# Fitting a nanobody to peptide deformylase

A proline, its rigid ring set between an isoleucine and a flexible glycine, marked one loop of the target, bacterial peptide deformylase. This enzyme removes the formyl group from newly made proteins.

Target sequence: MYLIHRPSERYPQAPEMDPTLMINPSFEPLSETQEKDWEGCLSIPGIRAKVPRYTQIKVSYTDTLGKLVEQTLDGFVARVFQHEYDHLDGLVYLDRVENNRDIISEQEFAKE

Starting nanobody: EVQLVESGGGLVQAGGSLRLSCVASGITLRNQILAWYRQPPGNERDWVATIFREFPGYADSVKGRFTVSRDNAKNTLYLQMNSLEPEDTATYYCWDLNNDIWGQGTLVTVSS

Predicted starting complex, target first:
Amino acid sequence: MYLIHRPSERYPQAPEMDPTLMINPSFEPLSETQEKDWEGCLSIPGIRAKVPRYTQIKVSYTDTLGKLVEQTLDGFVARVFQHEYDHLDGLVYLDRVENNRDIISEQEFAKE
Amino acid sequence: EVQLVESGGGLVQAGGSLRLSCVASGITLRNQILAWYRQPPGNERDWVATIFREFPGYADSVKGRFTVSRDNAKNTLYLQMNSLEPEDTATYYCWDLNNDIWGQGTLVTVSS
Repeated sequence: MYLIHRPSERYPQAPEMDPTLMINPSFEPLSETQEKDWEGCLSIPGIRAKVPRYTQIKVSYTDTLGKLVEQTLDGFVARVFQHEYDHLDGLVYLDRVENNRDIISEQEFAKE
Repeated sequence: EVQLVESGGGLVQAGGSLRLSCVASGITLRNQILAWYRQPPGNERDWVATIFREFPGYADSVKGRFTVSRDNAKNTLYLQMNSLEPEDTATYYCWDLNNDIWGQGTLVTVSS
């Protein structure tokens, strides 16, 4: 079972997101288009990185009523889903960084 | 069989320096996300520094005084601690996030 919600502490400018409980989630990209944007993780303090993610995905899951749900996610919500989905496979966002110059300290990030 | 072993702790006067070492066996540290934490007497474990590849991050309380580094040839994580203060007194632990393995800790005592 997996809860997806707004990660407000790490992303104070993030749009509002409704919490959603997902049982046995999966996804597939709806296009090959990826964008890099900043991510961080509470378990990895002091570092942030730009991470490529698919911009549009189709998510499939079972809801708390036992019904199968398919849903298209895009933009920030798609990014949050993919970030959190990686945790189910033991991966963190730093595993997906393409280039060392995409990594910065939290101190450098906060100067924005 | 997989172990992290800290060393280099001891008693030092305020203003002094120490270098802590964390030697790994059974794993290679090269691509790991590594951190130093410390636990002051009677308190919770606090984050000190993180390193991934060449990119360190530091807690505000240690910035400019502590330097985290890694020697891949020696499979060793280091923490150089300068300008030590009594509030730096703690047991220092190294952590490999990828394997979720902690060392046994090394005690640092800073006297005034």

Every structure and outcome here was computed, and binding was never measured. Each candidate was compared with the reference, the best design up to that point. Residues are numbered sequentially along each chain, and CDR1, CDR2 and CDR3 are the nanobody's binding loops.

## 1. Positions 50, 52 and 97

Mutating the binder's threonine 50 to arginine and phenylalanine 52 to tryptophan in CDR2, plus leucine 97 to glycine in CDR3, sent computed binding down. Neither this candidate nor the starting nanobody could be placed reliably on the target, so contacts offered no explanation.

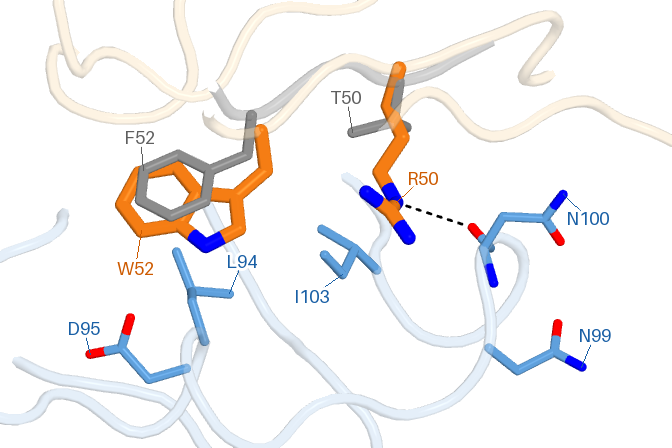
Threonine 50 to arginine and phenylalanine 52 to tryptophan, with the old binder overlaid on the new pose, old side chains gray, new ones orange, and target residues including Leu94, Asp95 and Ile103 blue. Throughout, dashed lines are the polar contacts of just the one model drawn; the text follows the consensus of the predictions, so the two can differ.

## 2. Position 57

Glycine 57 to tyrosine, in CDR2, came out behind in the prediction. A flexible position gained a large ring, but with the pose still uncertain, the cause was unclear.

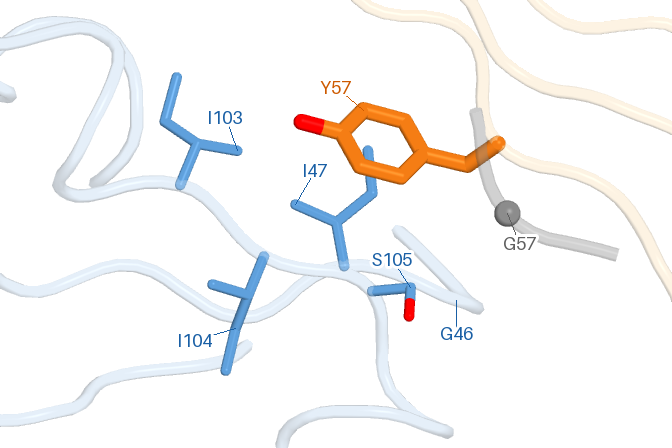
Glycine 57 to tyrosine, with target Gly46, Ile47 and Ile103 to Ser105.

## 3. Position 32

Glutamine 32 to arginine, in CDR1, left computed binding about level. The added positive charge did not settle the pose and was not kept.

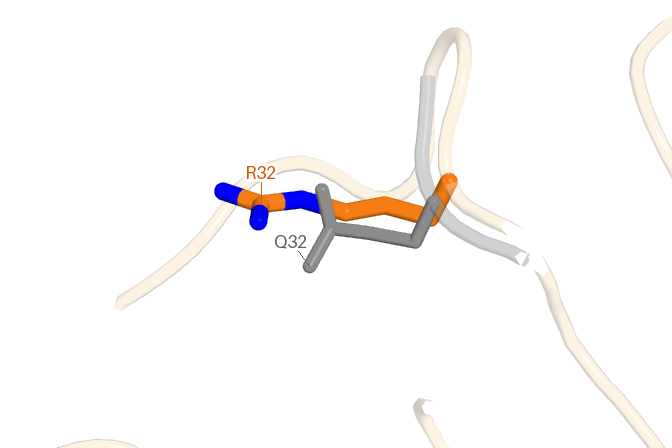
Glutamine 32 to arginine, with no target residue near enough to draw.

## 4. Position 56

Proline 56 to alanine, in CDR2, made little difference to the prediction. Removing the ring's backbone constraint produced no dependable pose, and the starting design remained the reference.

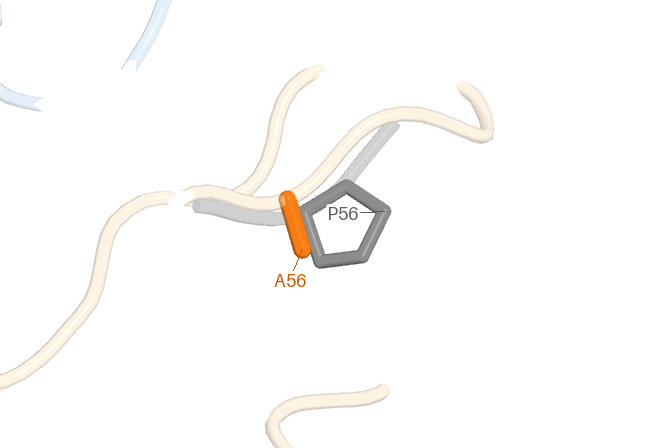
Proline 56 to alanine, with no target residue in drawing range.

## 5. Position 97

With leucine 97 mutated to phenylalanine in CDR3, computed binding went up, and this candidate became the reference. A credible pose emerged, with Phe97 resting against target loop residues Ser43, Ile44 and Val92. The broad ring probably covered this largely hydrophobic patch better than leucine could.

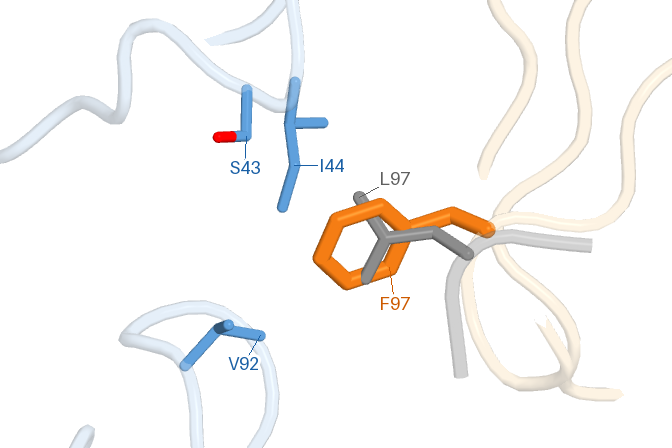
Leucine 97 to phenylalanine, with target Ser43, Ile44 and Val92.

## 6. Position 51

Isoleucine 51 to arginine, in CDR2, lowered computed binding. Ile51 had only grazed target Ile47, yet the pose became uncertain, a loss that so light a contact did not explain.

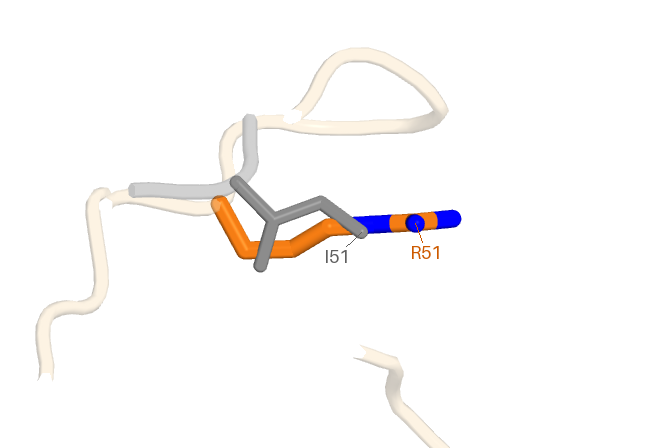
Isoleucine 51 to arginine, with no target residue close enough to show.

## 7. Position 98

Asparagine 98 to histidine, in CDR3, roughly tied with the reference in the prediction and was set aside. Asn98 had lacked a consistent partner, whereas His98 hydrogen-bonded to target Asp95. However, binder Glu54 lost its hydrogen bond to target Asn100, perhaps cancelling the gain.

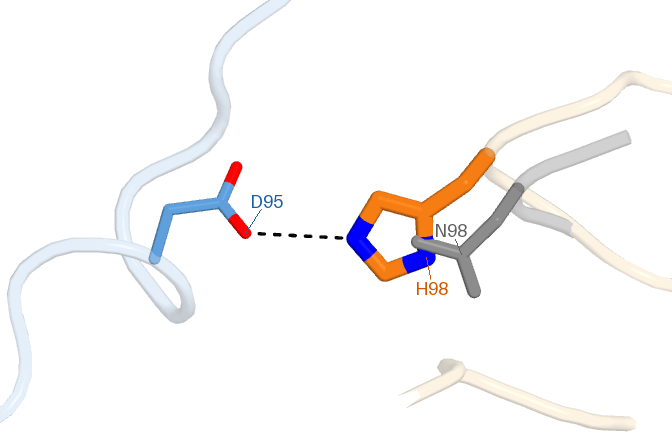
Asparagine 98 to histidine, beside target Asp95.

## 8. Position 50

Computed binding went down sharply on mutating threonine 50 to proline in CDR2. Thr50 had hydrogen-bonded to the backbone of target Pro45, the loop's proline, and leaned on target Ile47. The mutant had no reliable pose, plausibly because proline cannot donate a hydrogen bond and can distort the backbone.

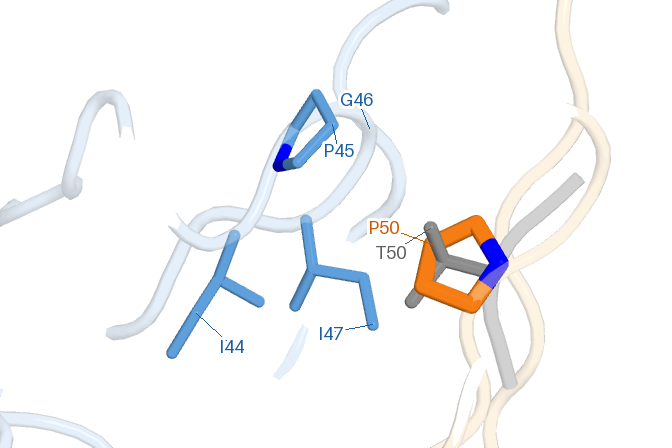
Threonine 50 to proline, with target Ile44, Pro45, Gly46 and Ile47.

## 9. Position 50

Threonine 50 to leucine came out behind in the prediction, with an uncertain pose. Leucine could in principle have suited target Ile47, but it was bulkier and offered no hydroxyl to the Pro45 backbone. Hydrophobicity alone seemed insufficient here.

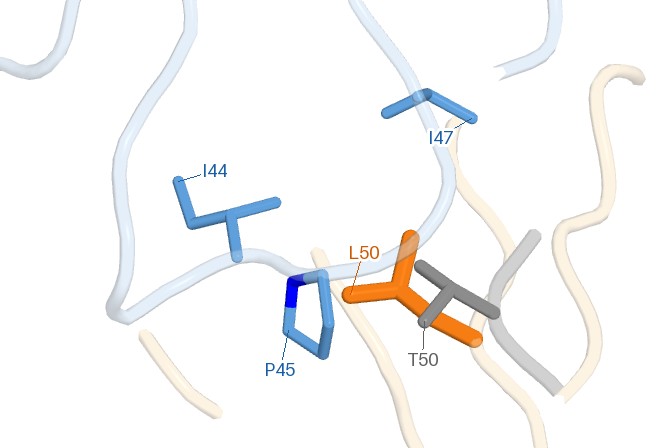
Threonine 50 to leucine, with target Ile44, Pro45 and Ile47.

## 10. Positions 33, 54 and 97

Isoleucine 33 to valine, glutamate 54 to arginine and phenylalanine 97 to valine, one mutation per CDR, together drove computed binding far down. In the reference, Ile33 had touched target Ile44 and Leu94, Glu54 had hydrogen-bonded to target Asn100, and Phe97 had covered its loop patch. Shrinking two hydrophobic side chains while reversing a charge left no trustworthy pose, though the blame could not be apportioned.

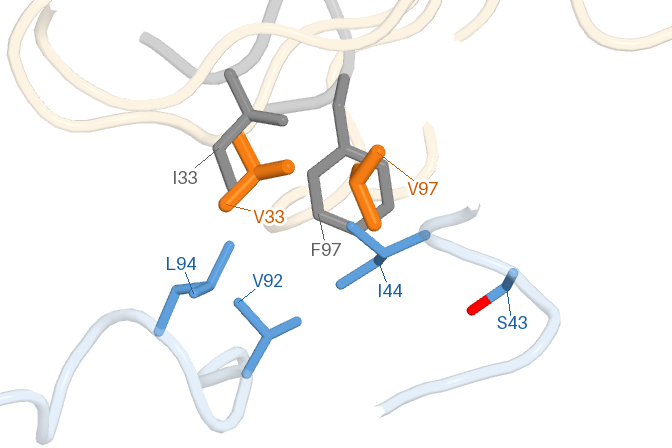
Isoleucine 33 and phenylalanine 97 each to valine, with target Ser43, Ile44, Val92 and Leu94.

## 11. Position 98

Asparagine 98 to arginine came out ahead in the prediction and joined Phe97 in the reference. Where asparagine had made no lasting contact, Arg98 formed a salt bridge with target Asp95 and a hydrogen bond to the backbone of target Gly90. Its reach and positive charge likely supplied what the shorter, mostly neutral histidine had lacked.

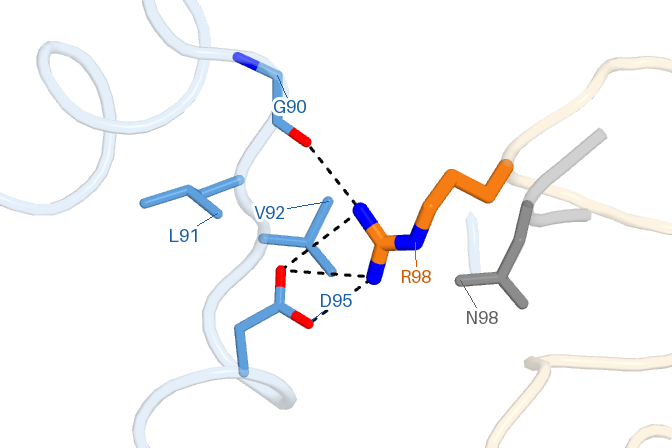
Asparagine 98 to arginine, with target Gly90, Leu91, Val92 and Asp95.

## 12. Positions 51, 53 and 58

Isoleucine 51 to lysine, arginine 53 to leucine and tyrosine 58 to phenylalanine, all in CDR2, left computed binding about the same and were not retained. Leu53 merely brushed target Asn100 and Ile103, and the hydrogen bonds from Arg53 and Glu54 to that asparagine disappeared. So did position 51's light touch on target Ile47 and position 58's backbone hydrogen bond to target Gln107. These contacts may have contributed little.

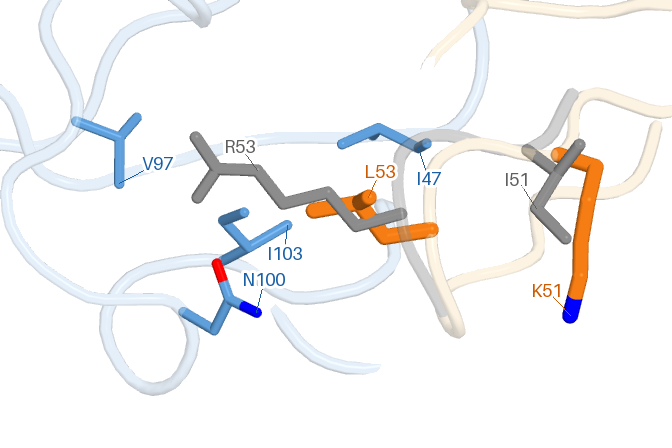
Arginine 53 to leucine and isoleucine 51 to lysine, with target Ile47, Val97, Asn100 and Ile103.

## 13. Positions 50, 55 and 58

The prediction held about steady with threonine 50 to serine, phenylalanine 55 to leucine and tyrosine 58 to phenylalanine in CDR2, so the reference stood. Ser50 preserved the contacts with target Pro45 and Ile47, consistent with a role for the hydroxyl. Leu55 lay against target Ile103 and Ile104, where Phe55 had met Asn100 and Ile103. Position 58 kept its backbone hydrogen bond to target Gln107.

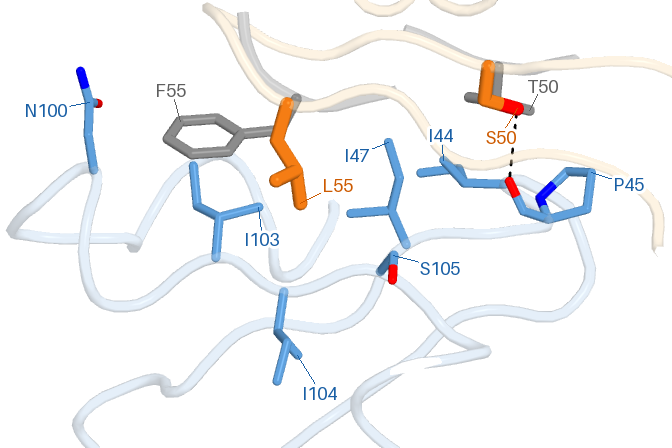
Phenylalanine 55 to leucine and threonine 50 to serine, with target residues including Pro45, Ile47, Ile103 and Ile104.

## 14. Positions 33, 51 and 56

Isoleucine 33 to tryptophan in CDR1, with isoleucine 51 to tryptophan and proline 56 to tyrosine in CDR2, came out far behind in the prediction. Ile33 had fitted against target Ile44 and Leu94, while Ile51 had skimmed target Ile47, and Pro56 target Gly46 and Ser105. The pose became unreliable, possibly because three large aromatics crowded the interface or reshaped the loops.

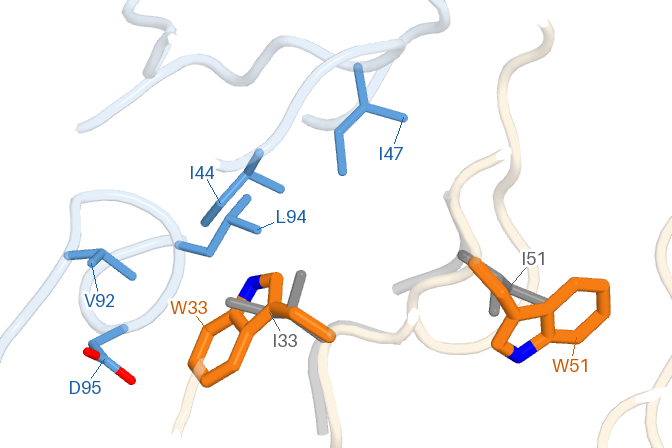
Isoleucines 33 and 51 to tryptophan, with target residues including Ile44, Ile47 and Leu94.

## 15. Position 97

Phenylalanine 97 to valine, this time alone, brought computed binding down. Val97 still reached target Ser43 but lost Ile44 and Val92, suggesting that the ring's value lay in spanning those hydrophobic side chains.

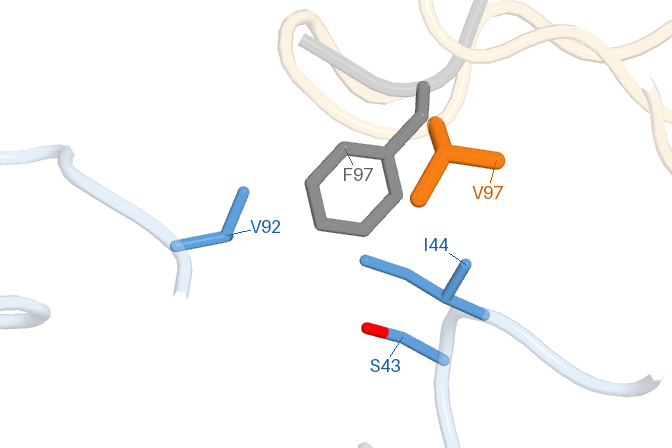
Phenylalanine 97 to valine, with target Ser43, Ile44 and Val92.

## 16. Positions 32, 55 and 100

With glutamine 32 to arginine in CDR1, phenylalanine 55 to valine in CDR2 and aspartate 100 to asparagine in CDR3, computed binding went up by a large margin, and all three were kept. Phe55 had contacted target Asn100 and Ile103, whereas Val55 nestled among target strand residues Ile47, Ile103, Ile104 and Ser105. Binder Arg53 gained packing against target Ile103, while Glu54 lost its bond to target Asn100 and Phe97 left target Ser43.

Binder positions 32 and 100 made no stable target contact before or after, although both mutations made the nanobody more positive. The compact valine may have allowed a closer fit, but it was never tested alone, so the gain belonged to the combination.

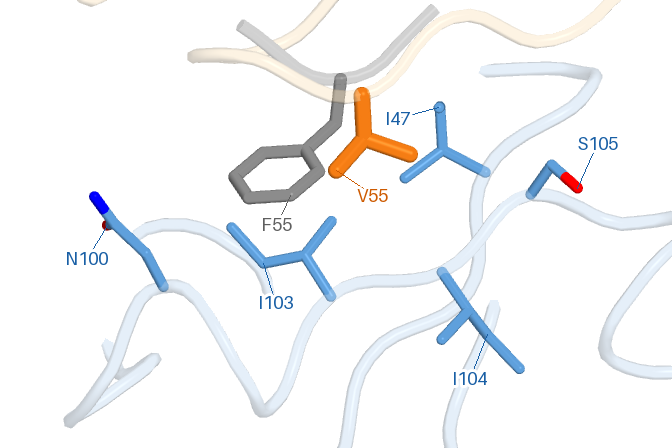
Phenylalanine 55 to valine, with target Ile47, Asn100 and Ile103 to Ser105.

## What the predictions favored

Candidate 16 was the best overall, far ahead of the start in the prediction, with a moderately confident interface. It carried the new residues Arg32, Val55, Phe97, Arg98 and Asn100.

Final nanobody: EVQLVESGGGLVQAGGSLRLSCVASGITLRNRILAWYRQPPGNERDWVATIFREVPGYADSVKGRFTVSRDNAKNTLYLQMNSLEPEDTATYYCWDFRNNIWGQGTLVTVSS

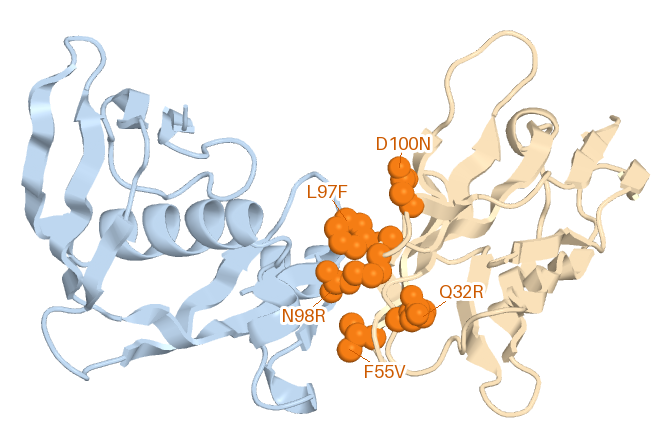
The final complex, with the target pale blue, the binder pale orange and side chains that differ from the start as orange spheres.

In CDR3, the predictions favored an aromatic ring at 97, over target Ile44 and Val92, and a long, positive side chain at 98, reaching target Asp95 and Gly90. In CDR2, they favored a small hydroxyl-bearing residue at 50 for the backbone of target Pro45 and, less certainly, a compact hydrophobic one at 55 against the target's strands.

Around these, binder Ile33 and Phe52 supplied hydrophobic contact with target Leu94, and Arg53 engaged target Asn100 and Ile103. From the binder's framework, Trp47 lay against target Pro45 and Gly46, and Lys63 against target Gln107.

The predictions argued against proline or leucine at 50, arginine at 51, tyrosine at 57, valine at 97, and large aromatics placed together at 33, 51 and 56. Overall, they favored hydrophobic side chains sized to each patch, alongside polar groups able to reach the target's loop backbone and Asp95.